# Designing a minibinder against a Veillonella flavodoxin family protein

The target, a flavodoxin family protein from uncultured Veillonella sp.: MSTIILYSSLTGNTKSVAEAMASVMPEGTPCVPVKEAPANLGDYDTVFLGFWVDRGTANKEATKLIETLTNKHIVFFATLGMYADSDHARESIEKASALLPNKESL

The starting binder, 72 residues long: MKILKDKDSAEITLKELIEAIFKGELSDISVIIKGNRAYLIRYKSDSRKRINKELEENGFNPFKHTVYISVR

Backbone model:
């Protein structure tokens, strides 16, 4: 089962989390910024996508990618500023998930 | 969630966190990641301040290392 980790990071927090996750995954698991996503992204079984929450949903760069993701398994990991622990976090992820083209993921 | 059962929080290794995600045993939860440690948190409105204080006392910063993980 092939896995790739993508992150969209503003201040480095999301990048740091992505790199920590990559450090315990099989050697060779790619961990790259969203803007450097490989052309063969669709070939991966699992995509971990890290983003920061911007105004109640995924940040804009991540949103654009989410609208195109059709991979079999998608895992979001979202970083939040001051309120990491609220219905805001859950609601923000639900809005991001609604952007996925495959409605069966909802 | 199987890992937490009836608890509001638990500490596991980062490797165990990733394994739990792949097994479908963990989703829709806040996690604090620091080094090889992962602190799982099921925030409820009436326990939020208590859990954040516990995290800070154990060397975690709930505003810096916290991610919300959701498997889709």
């Amino acid at each position: 089962m092939s896995t790739i980790i993508l992150y969209s990071s503003l201040t480095g927090n999301t990048k740091s989390v992505a790199e920590a996750m990559a450090s315990v995954m099989p050697e060779g698991t790619p961990c790259v910024p969203v803007k450097e996503a490989p052309a063969n992204l669709g070939d991966y079984d699992t995509v971990f996508l890290g983003f920061w929450v911007d105004r109640g949903t995924a940040n804009k760069e991540a949103t654009k990618l989410i609208e195109t993701l059709t991979n079999k398994h998608i895992v979001f990991f979202a970083t939040l500023g001051m309120y990491a622990d609220s219905d805001h976090a859950r609601e923000s992820i639900e809005k991001a998930s609604a952007l996925l083209p495959n409605k069966e993921s909802l | 969630m199987k890992i937490l059962k009836d608890k509001d929080s638990a500490e596991i290794t980062l490797k165990e966190l990733i394994e739990a995600i792949f097994k479908g045993e963990l989703s829709d939860i806040s996690v604090i990641i620091k080094g090889n440690r992962a602190y799982l948190i099921r925030y409820k409105s009436d326990s939020r301040k208590r859990i954040n204080k516990e995290l800070e006392e154990n060397g975690f910063n709930p505003f810096k290392h916290t991610v919300y993980i959701s498997v889709r």

The binder's last strand pairs, backbone to backbone, with the target strand carrying Ile74, Phe76 and Ala78. Its first helix covers a largely nonpolar target surface that includes Ala20, Met21, Val24, Met25 and Phe48. Other binder residues reach the target loop around Ala84 and Asp85.

Each step makes one or more swaps in the template, the best design so far. All structures and changes in binding here are predicted, not measured.

## Step 1

Problem: Is predicted binding lower or higher after D28F/R72Q?

Solution: Neither; essentially the same, so the template stays. Binder Asp28 has no lasting target contact, whereas Phe28 lies against target Arg90 and Ile93. Binder Tyr68 leaves those same residues, so the gain may be only a trade. At the binder's tip, Gln72 keeps arginine's hydrogen bonds to target Ile74 and Ser97.

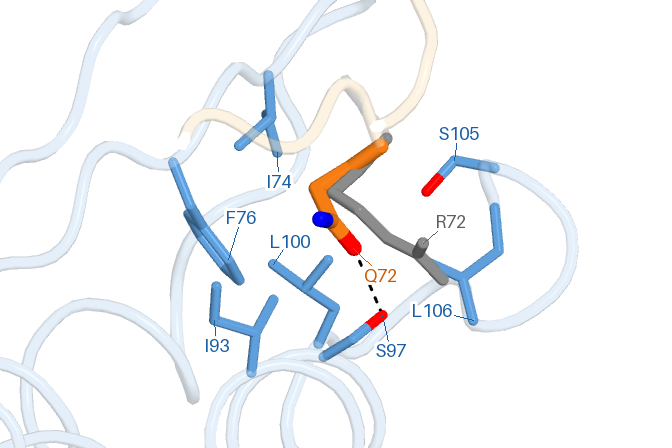
R72Q near target Ile74, Phe76, Ser97 and Leu100, with the old side chain gray, the new one orange and target residues blue. Dashes in these pictures mark polar contacts in a single prediction; the text counts only contacts that most of the models share.

## Step 2

Problem: Which better describes the modelled N58D/R72Q variant: a stronger binder than the template, or a weaker one?

Solution: A stronger binder, and it becomes the template. Gln72 again preserves the main contacts, while position 58, in the binder's second helix, has no steady contact before or after. Elsewhere, binder Lys44 gains a backbone hydrogen bond to target Asp85 and a salt bridge with Asp87. These may explain the gain, but neither swap can be credited alone.

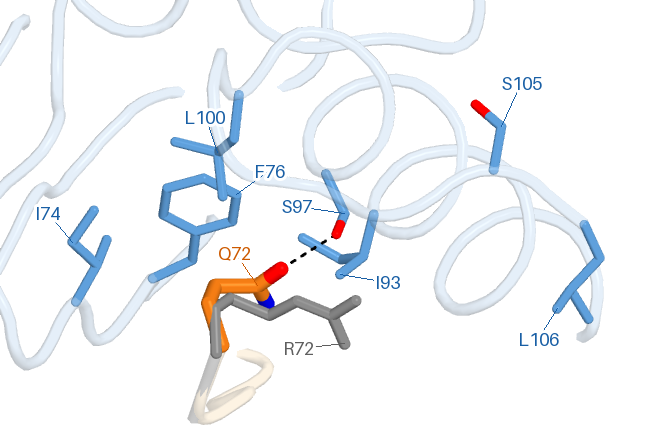
R72Q beside target Ile74, Phe76, Ser97 and Leu100.

## Step 3

Problem: In terms of predicted binding, is I21E/F22L an improvement or a regression?

Solution: A large regression. Both first-helix positions still touch target Phe48, but Glu21 loses target Val75, and the smaller Leu22 no longer reaches target Thr3 or Thr46. A charge on a greasy surface and reduced coverage could both contribute.

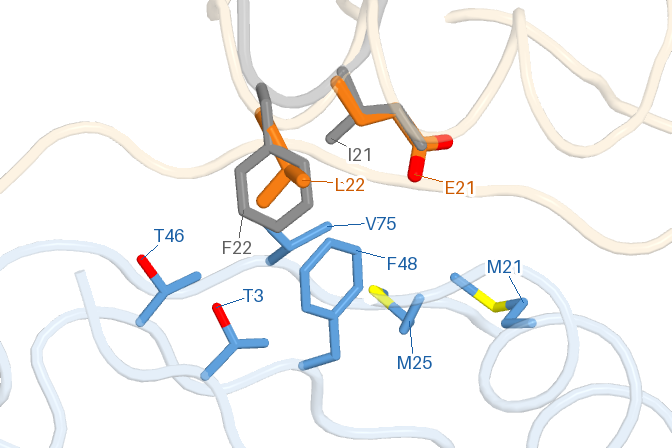
I21E and F22L near target Thr3, Thr46, Phe48 and Val75.

## Step 4

Problem: Pick the right word for the expected binding of F22Y/R42E: stronger or weaker?

Solution: Weaker. Binder Tyr22 stays on target Thr46 and Phe48, reaches Met1 and hydrogen-bonds to Thr3. Binder Arg42 only grazes target Asp85, and Glu42 loses even that, while binder Lys44 drops its backbone bond to Asp85. An added negative charge near this acidic loop may outweigh anything the hydroxyl offers.

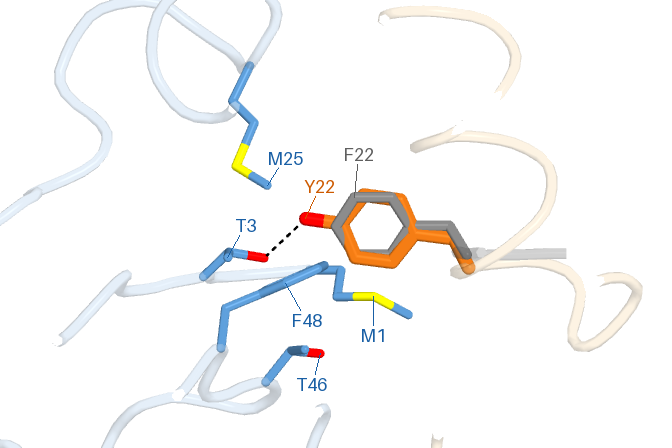
F22Y with target Met1, Thr3, Thr46 and Phe48.

## Step 5

Problem: Is computed binding lower or higher after R48K/V71Y?

Solution: Much lower. Arg48, in the binder's second helix, forms a salt bridge with target Asp85, which Lys48 hardly reaches. On the last strand, Tyr71 keeps valine's contact with target Val75 and adds a hydrogen bond to His73. Binder Tyr43 and Lys44, however, lose their bonds to the Asp85–Asp87 loop, probably the greater cost.

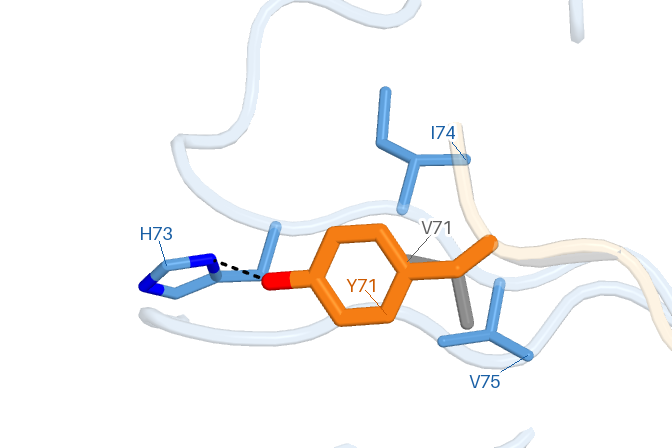
V71Y next to target His73, Ile74 and Val75.

## Step 6

Problem: Is S30G/K44Q predicted to be a stronger binder than the template, or a weaker one?

Solution: A weaker one. Neutral Gln44 only brushes the target loop, giving up lysine's salt bridge with Asp87 and the backbone bond to Asp85. Gly30 loses serine's faint contact with target Ala84 and may loosen the binder's second strand, so the lost charge need not be the whole cause.

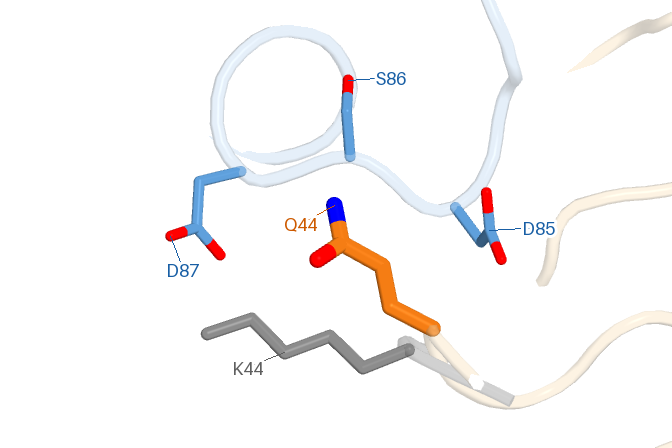
K44Q facing target Asp85, Ser86 and Asp87.

## Step 7

Problem: Is R48K alone an improvement or a regression in modelled binding?

Solution: A regression. This time binder Lys48 keeps the salt bridge with target Asp85, yet binder Lys44 loses its backbone bond there. Arginine's broad, flat guanidinium group may position Asp85 better. The loss is smaller than in step 5, suggesting that V71Y adds its own cost.

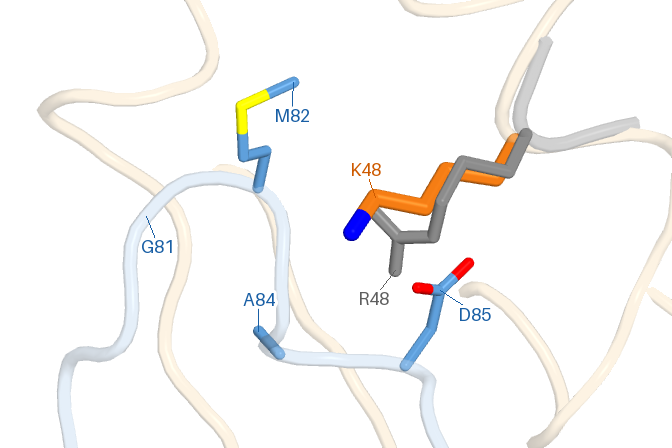
R48K near target Gly81, Met82, Ala84 and Asp85.

## Step 8

Problem: Pick the word for predicted binding after I69Y: stronger or weaker?

Solution: Weaker, by a wide margin. Ile69, on the binder's pairing strand, lightly touches target Val75, Phe76 and Phe77. Tyr69 presses against target Met21 and Phe77, but binder Tyr43 and Lys44 lose hydrogen bonds to the acidic loop. The ring may be too bulky to let the rest of the interface settle.

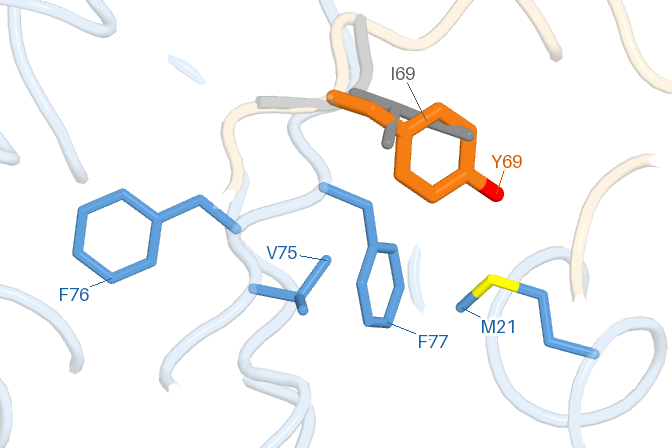
I69Y among target Met21, Val75, Phe76 and Phe77.

## Step 9

Problem: Is expected binding lower or higher after L14V/R48I?

Solution: Lower. In the binder's first helix, Leu14 spans target Ala20, Met21 and Val24, whereas the shorter Val14 reaches only Val24. Binder Ile48 still touches target Asp85 but cannot form a salt bridge. Either loss could be responsible.

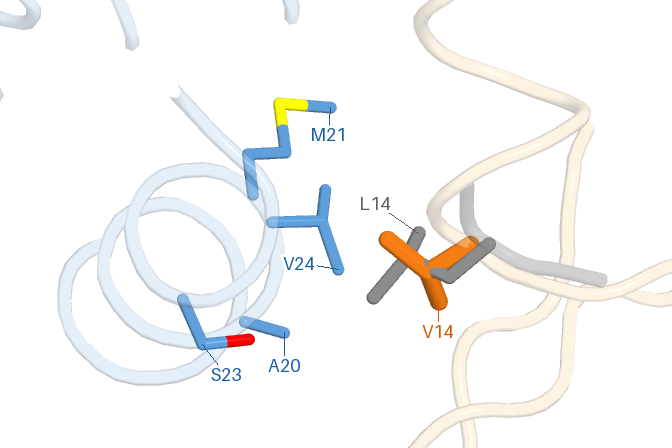
L14V opposite target Ala20, Met21 and Val24.

## Step 10

Problem: Which better describes the modelled L14W variant: a stronger binder or a weaker one?

Solution: A much weaker one. Binder Trp14 touches the same target residues as leucine, yet binder Tyr43, Lys44 and Arg48 all lose contacts with the acidic loop. The large indole may nudge the binder enough to disturb this separate patch.

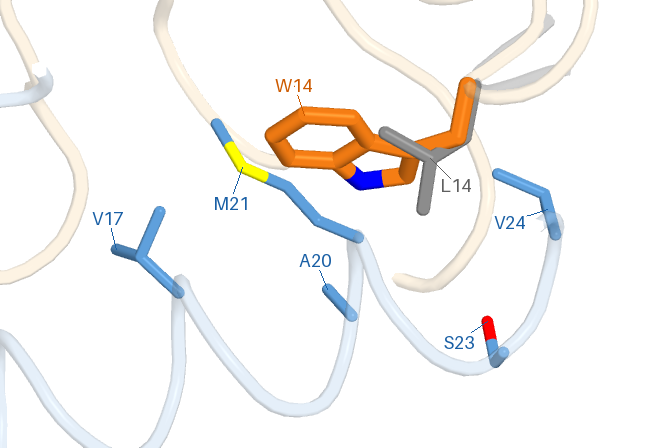
L14W against target Ala20, Met21 and Val24.

## Step 11

Problem: Is V67A an improvement or a regression in predicted binding?

Solution: An improvement, and the new template. On the binder's last strand, Val67 touches target Val17, Phe77 and Ala78, while Ala67 keeps only Val17. Lost contacts do not explain a gain; perhaps the smaller side chain relieves crowding beside the paired strands.

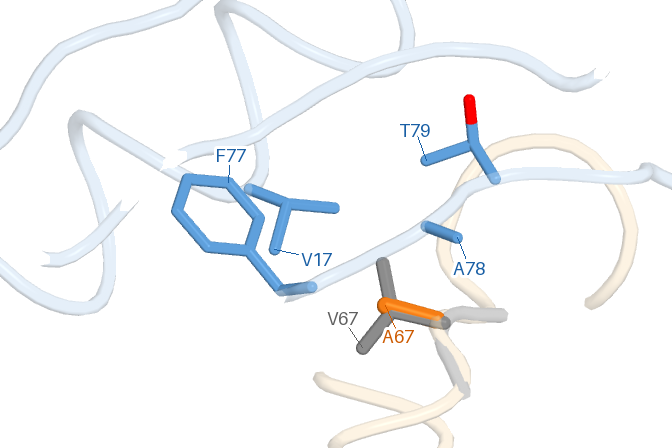
V67A near target Val17, Phe77 and Ala78.

## Step 12

Problem: Pick the word for computed binding after F22M/Y39R: stronger or weaker?

Solution: Weaker. Binder Met22 keeps target Thr46 and Phe48 but loses Thr3; a flexible chain may cover this patch less well than a ring. Position 39, in the binder's third strand, has no steady target contact either way, though an indirect effect is possible. Binder Tyr43 also loses its hydrogen bonds to target Asp87.

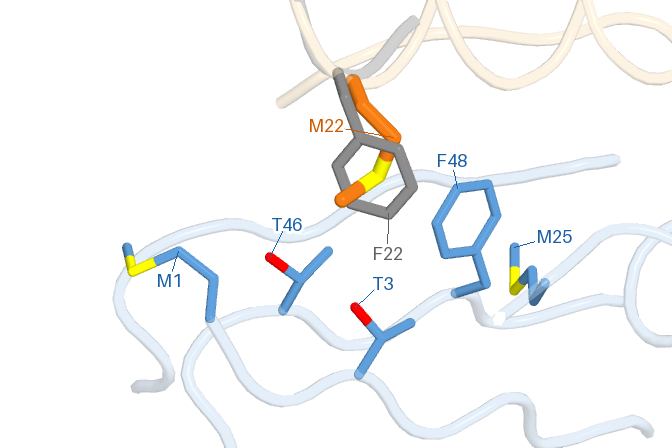
F22M beside target Thr3, Thr46 and Phe48.

## Step 13

Problem: Is predicted binding lower or higher after Y68F/Q72R?

Solution: Lower. Binder Phe68 keeps the backbone pairing with target Ala78 and the contact with Ile93, adding Ala84 and Ala89. Binder Arg72 gains a salt bridge with target Glu94 but loses Gln72's packing on Ile74 and backbone bond to Lys103. The contacts give no clear cause, and the two swaps cannot be separated.

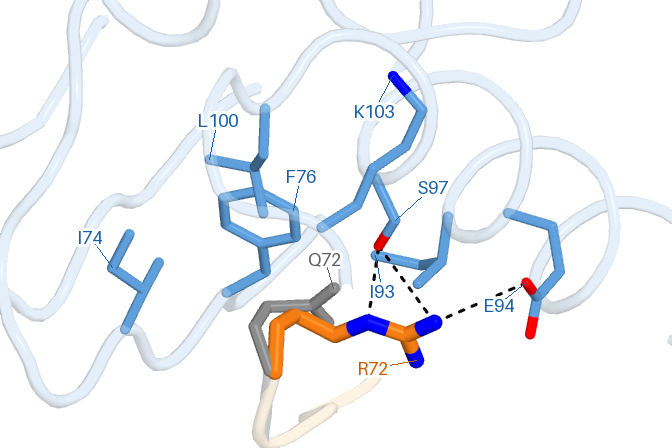
Q72R near target Ile74, Glu94, Ser97 and Lys103.

## Step 14

Problem: Is D28F/I51V expected to be a stronger binder than the template, or a weaker one?

Solution: A stronger binder, and both swaps carry forward. Phe28, on the binder's second strand, again covers target Arg90 and Ile93, where aspartate has no lasting contact. This time binder Tyr68 keeps Ile93, adds target Leu80 and Ala84, and hydrogen-bonds to Asp85. Binder position 51 makes no steady contact with either side chain. The added packing is a plausible cause, but D28F brings no net gain in step 1, so I51V or the changed template may matter.

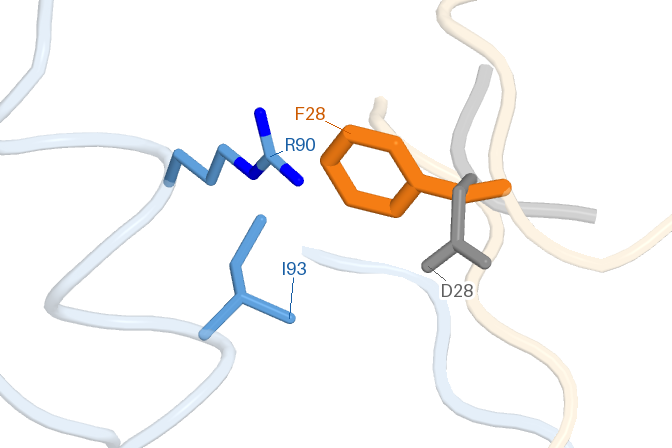
D28F with target Arg90 and Ile93.

## Step 15

Problem: In modelled binding, is I21M/I33K an improvement or a regression?

Solution: A large regression, with a shifted pose. Binder position 21 loses its hold on target Phe48 and Val75. Binder Ile33 skims target Val17, Ala20 and Met21, so lysine there brings a charge toward a nonpolar surface, and it finds no steady partner. Either swap could dislodge the first helix, where Ile18 and Phe22 also lose contacts.

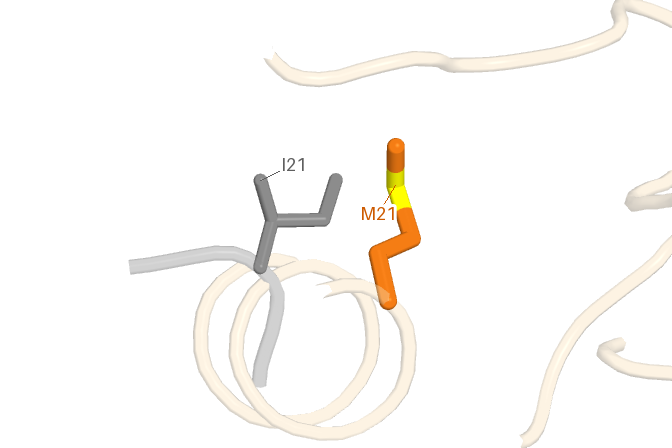
I21M, with the old binder laid onto the new pose and no target residue near enough to draw.

## Step 16

Problem: Pick the word for predicted binding after L14I/I18L: stronger or weaker?

Solution: Far weaker. Binder Ile14 trades target Val24 for Met21, and Leu18 adds target Phe48 to its existing contacts. Nearby, binder Ile21 loses target Val75 and binder Phe22 loses target Thr3. Leucine and isoleucine differ only in branching, so the helix's fit appears sensitive to shape.

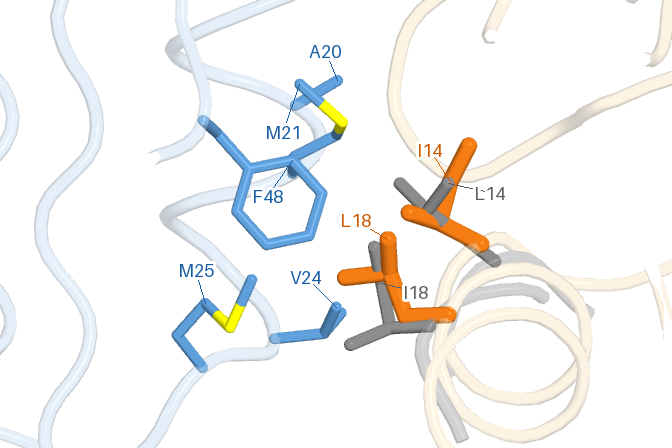
L14I and I18L against target Ala20, Met21, Val24, Met25 and Phe48.

## Step 17

Problem: Is computed binding lower or higher after Y43M?

Solution: Much lower. Tyr43, in a binder loop, rests on target Asp85 and Arg90 and hydrogen-bonds to the Ser86 backbone. Met43, lacking both ring and hydroxyl, only packs against target Ala84 and Ser86. Binder Lys44 and Arg48 lose loop contacts too, suggesting that tyrosine organizes this patch.

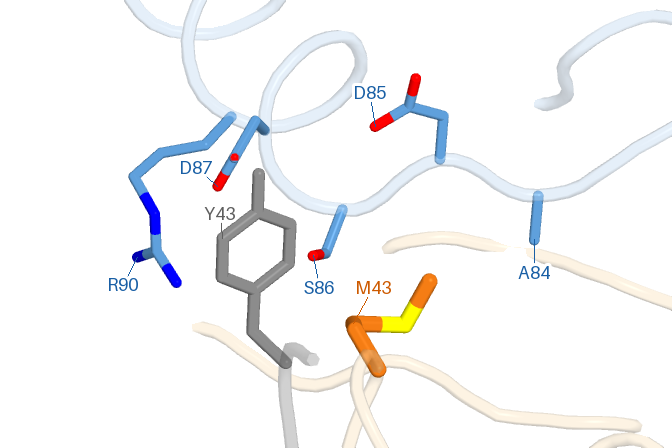
Y43M near target Ala84, Asp85, Ser86, Asp87 and Arg90.

## What this target wants

The best design comes from step 14 and carries D28F/I51V/N58D/V67A/R72Q. It is predicted to bind far better than the starting binder, with a confidently modelled interface.

Its sequence: MKILKDKDSAEITLKELIEAIFKGELSFISVIIKGNRAYLIRYKSDSRKRVNKELEEDGFNPFKHTAYISVQ

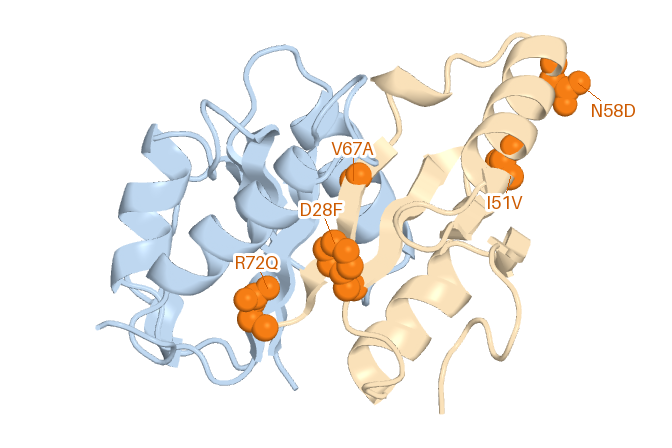
The final complex, with the target pale blue, the binder pale orange and side chains that differ from the start as orange spheres.

On the target's nonpolar surface, the predictions favor closely fitted hydrophobic side chains: binder Leu14 and Ile18 around target Val24, and binder Ile21 and Phe22 on target Phe48. Variants that change size, branching or charge here all fare worse.

Along the paired strands, they favor keeping the backbone bonds of binder positions 68, 70 and 72, with small Ala67 and compact Ile69 and Val71. Tyr68 and Gln72 belong to the best combination, as does Phe28 over target Arg90 and Ile93, though none is tested alone.

At the target's Asp85–Asp87 loop, they favor binder Tyr43 for packing and hydrogen bonding, with positively charged Lys44 and Arg48. They argue against removing those charges, adding an acid nearby, or forcing large rings into binder positions 14, 69 and probably 71, where the contacts at the swap look sound but bonds to this loop are lost.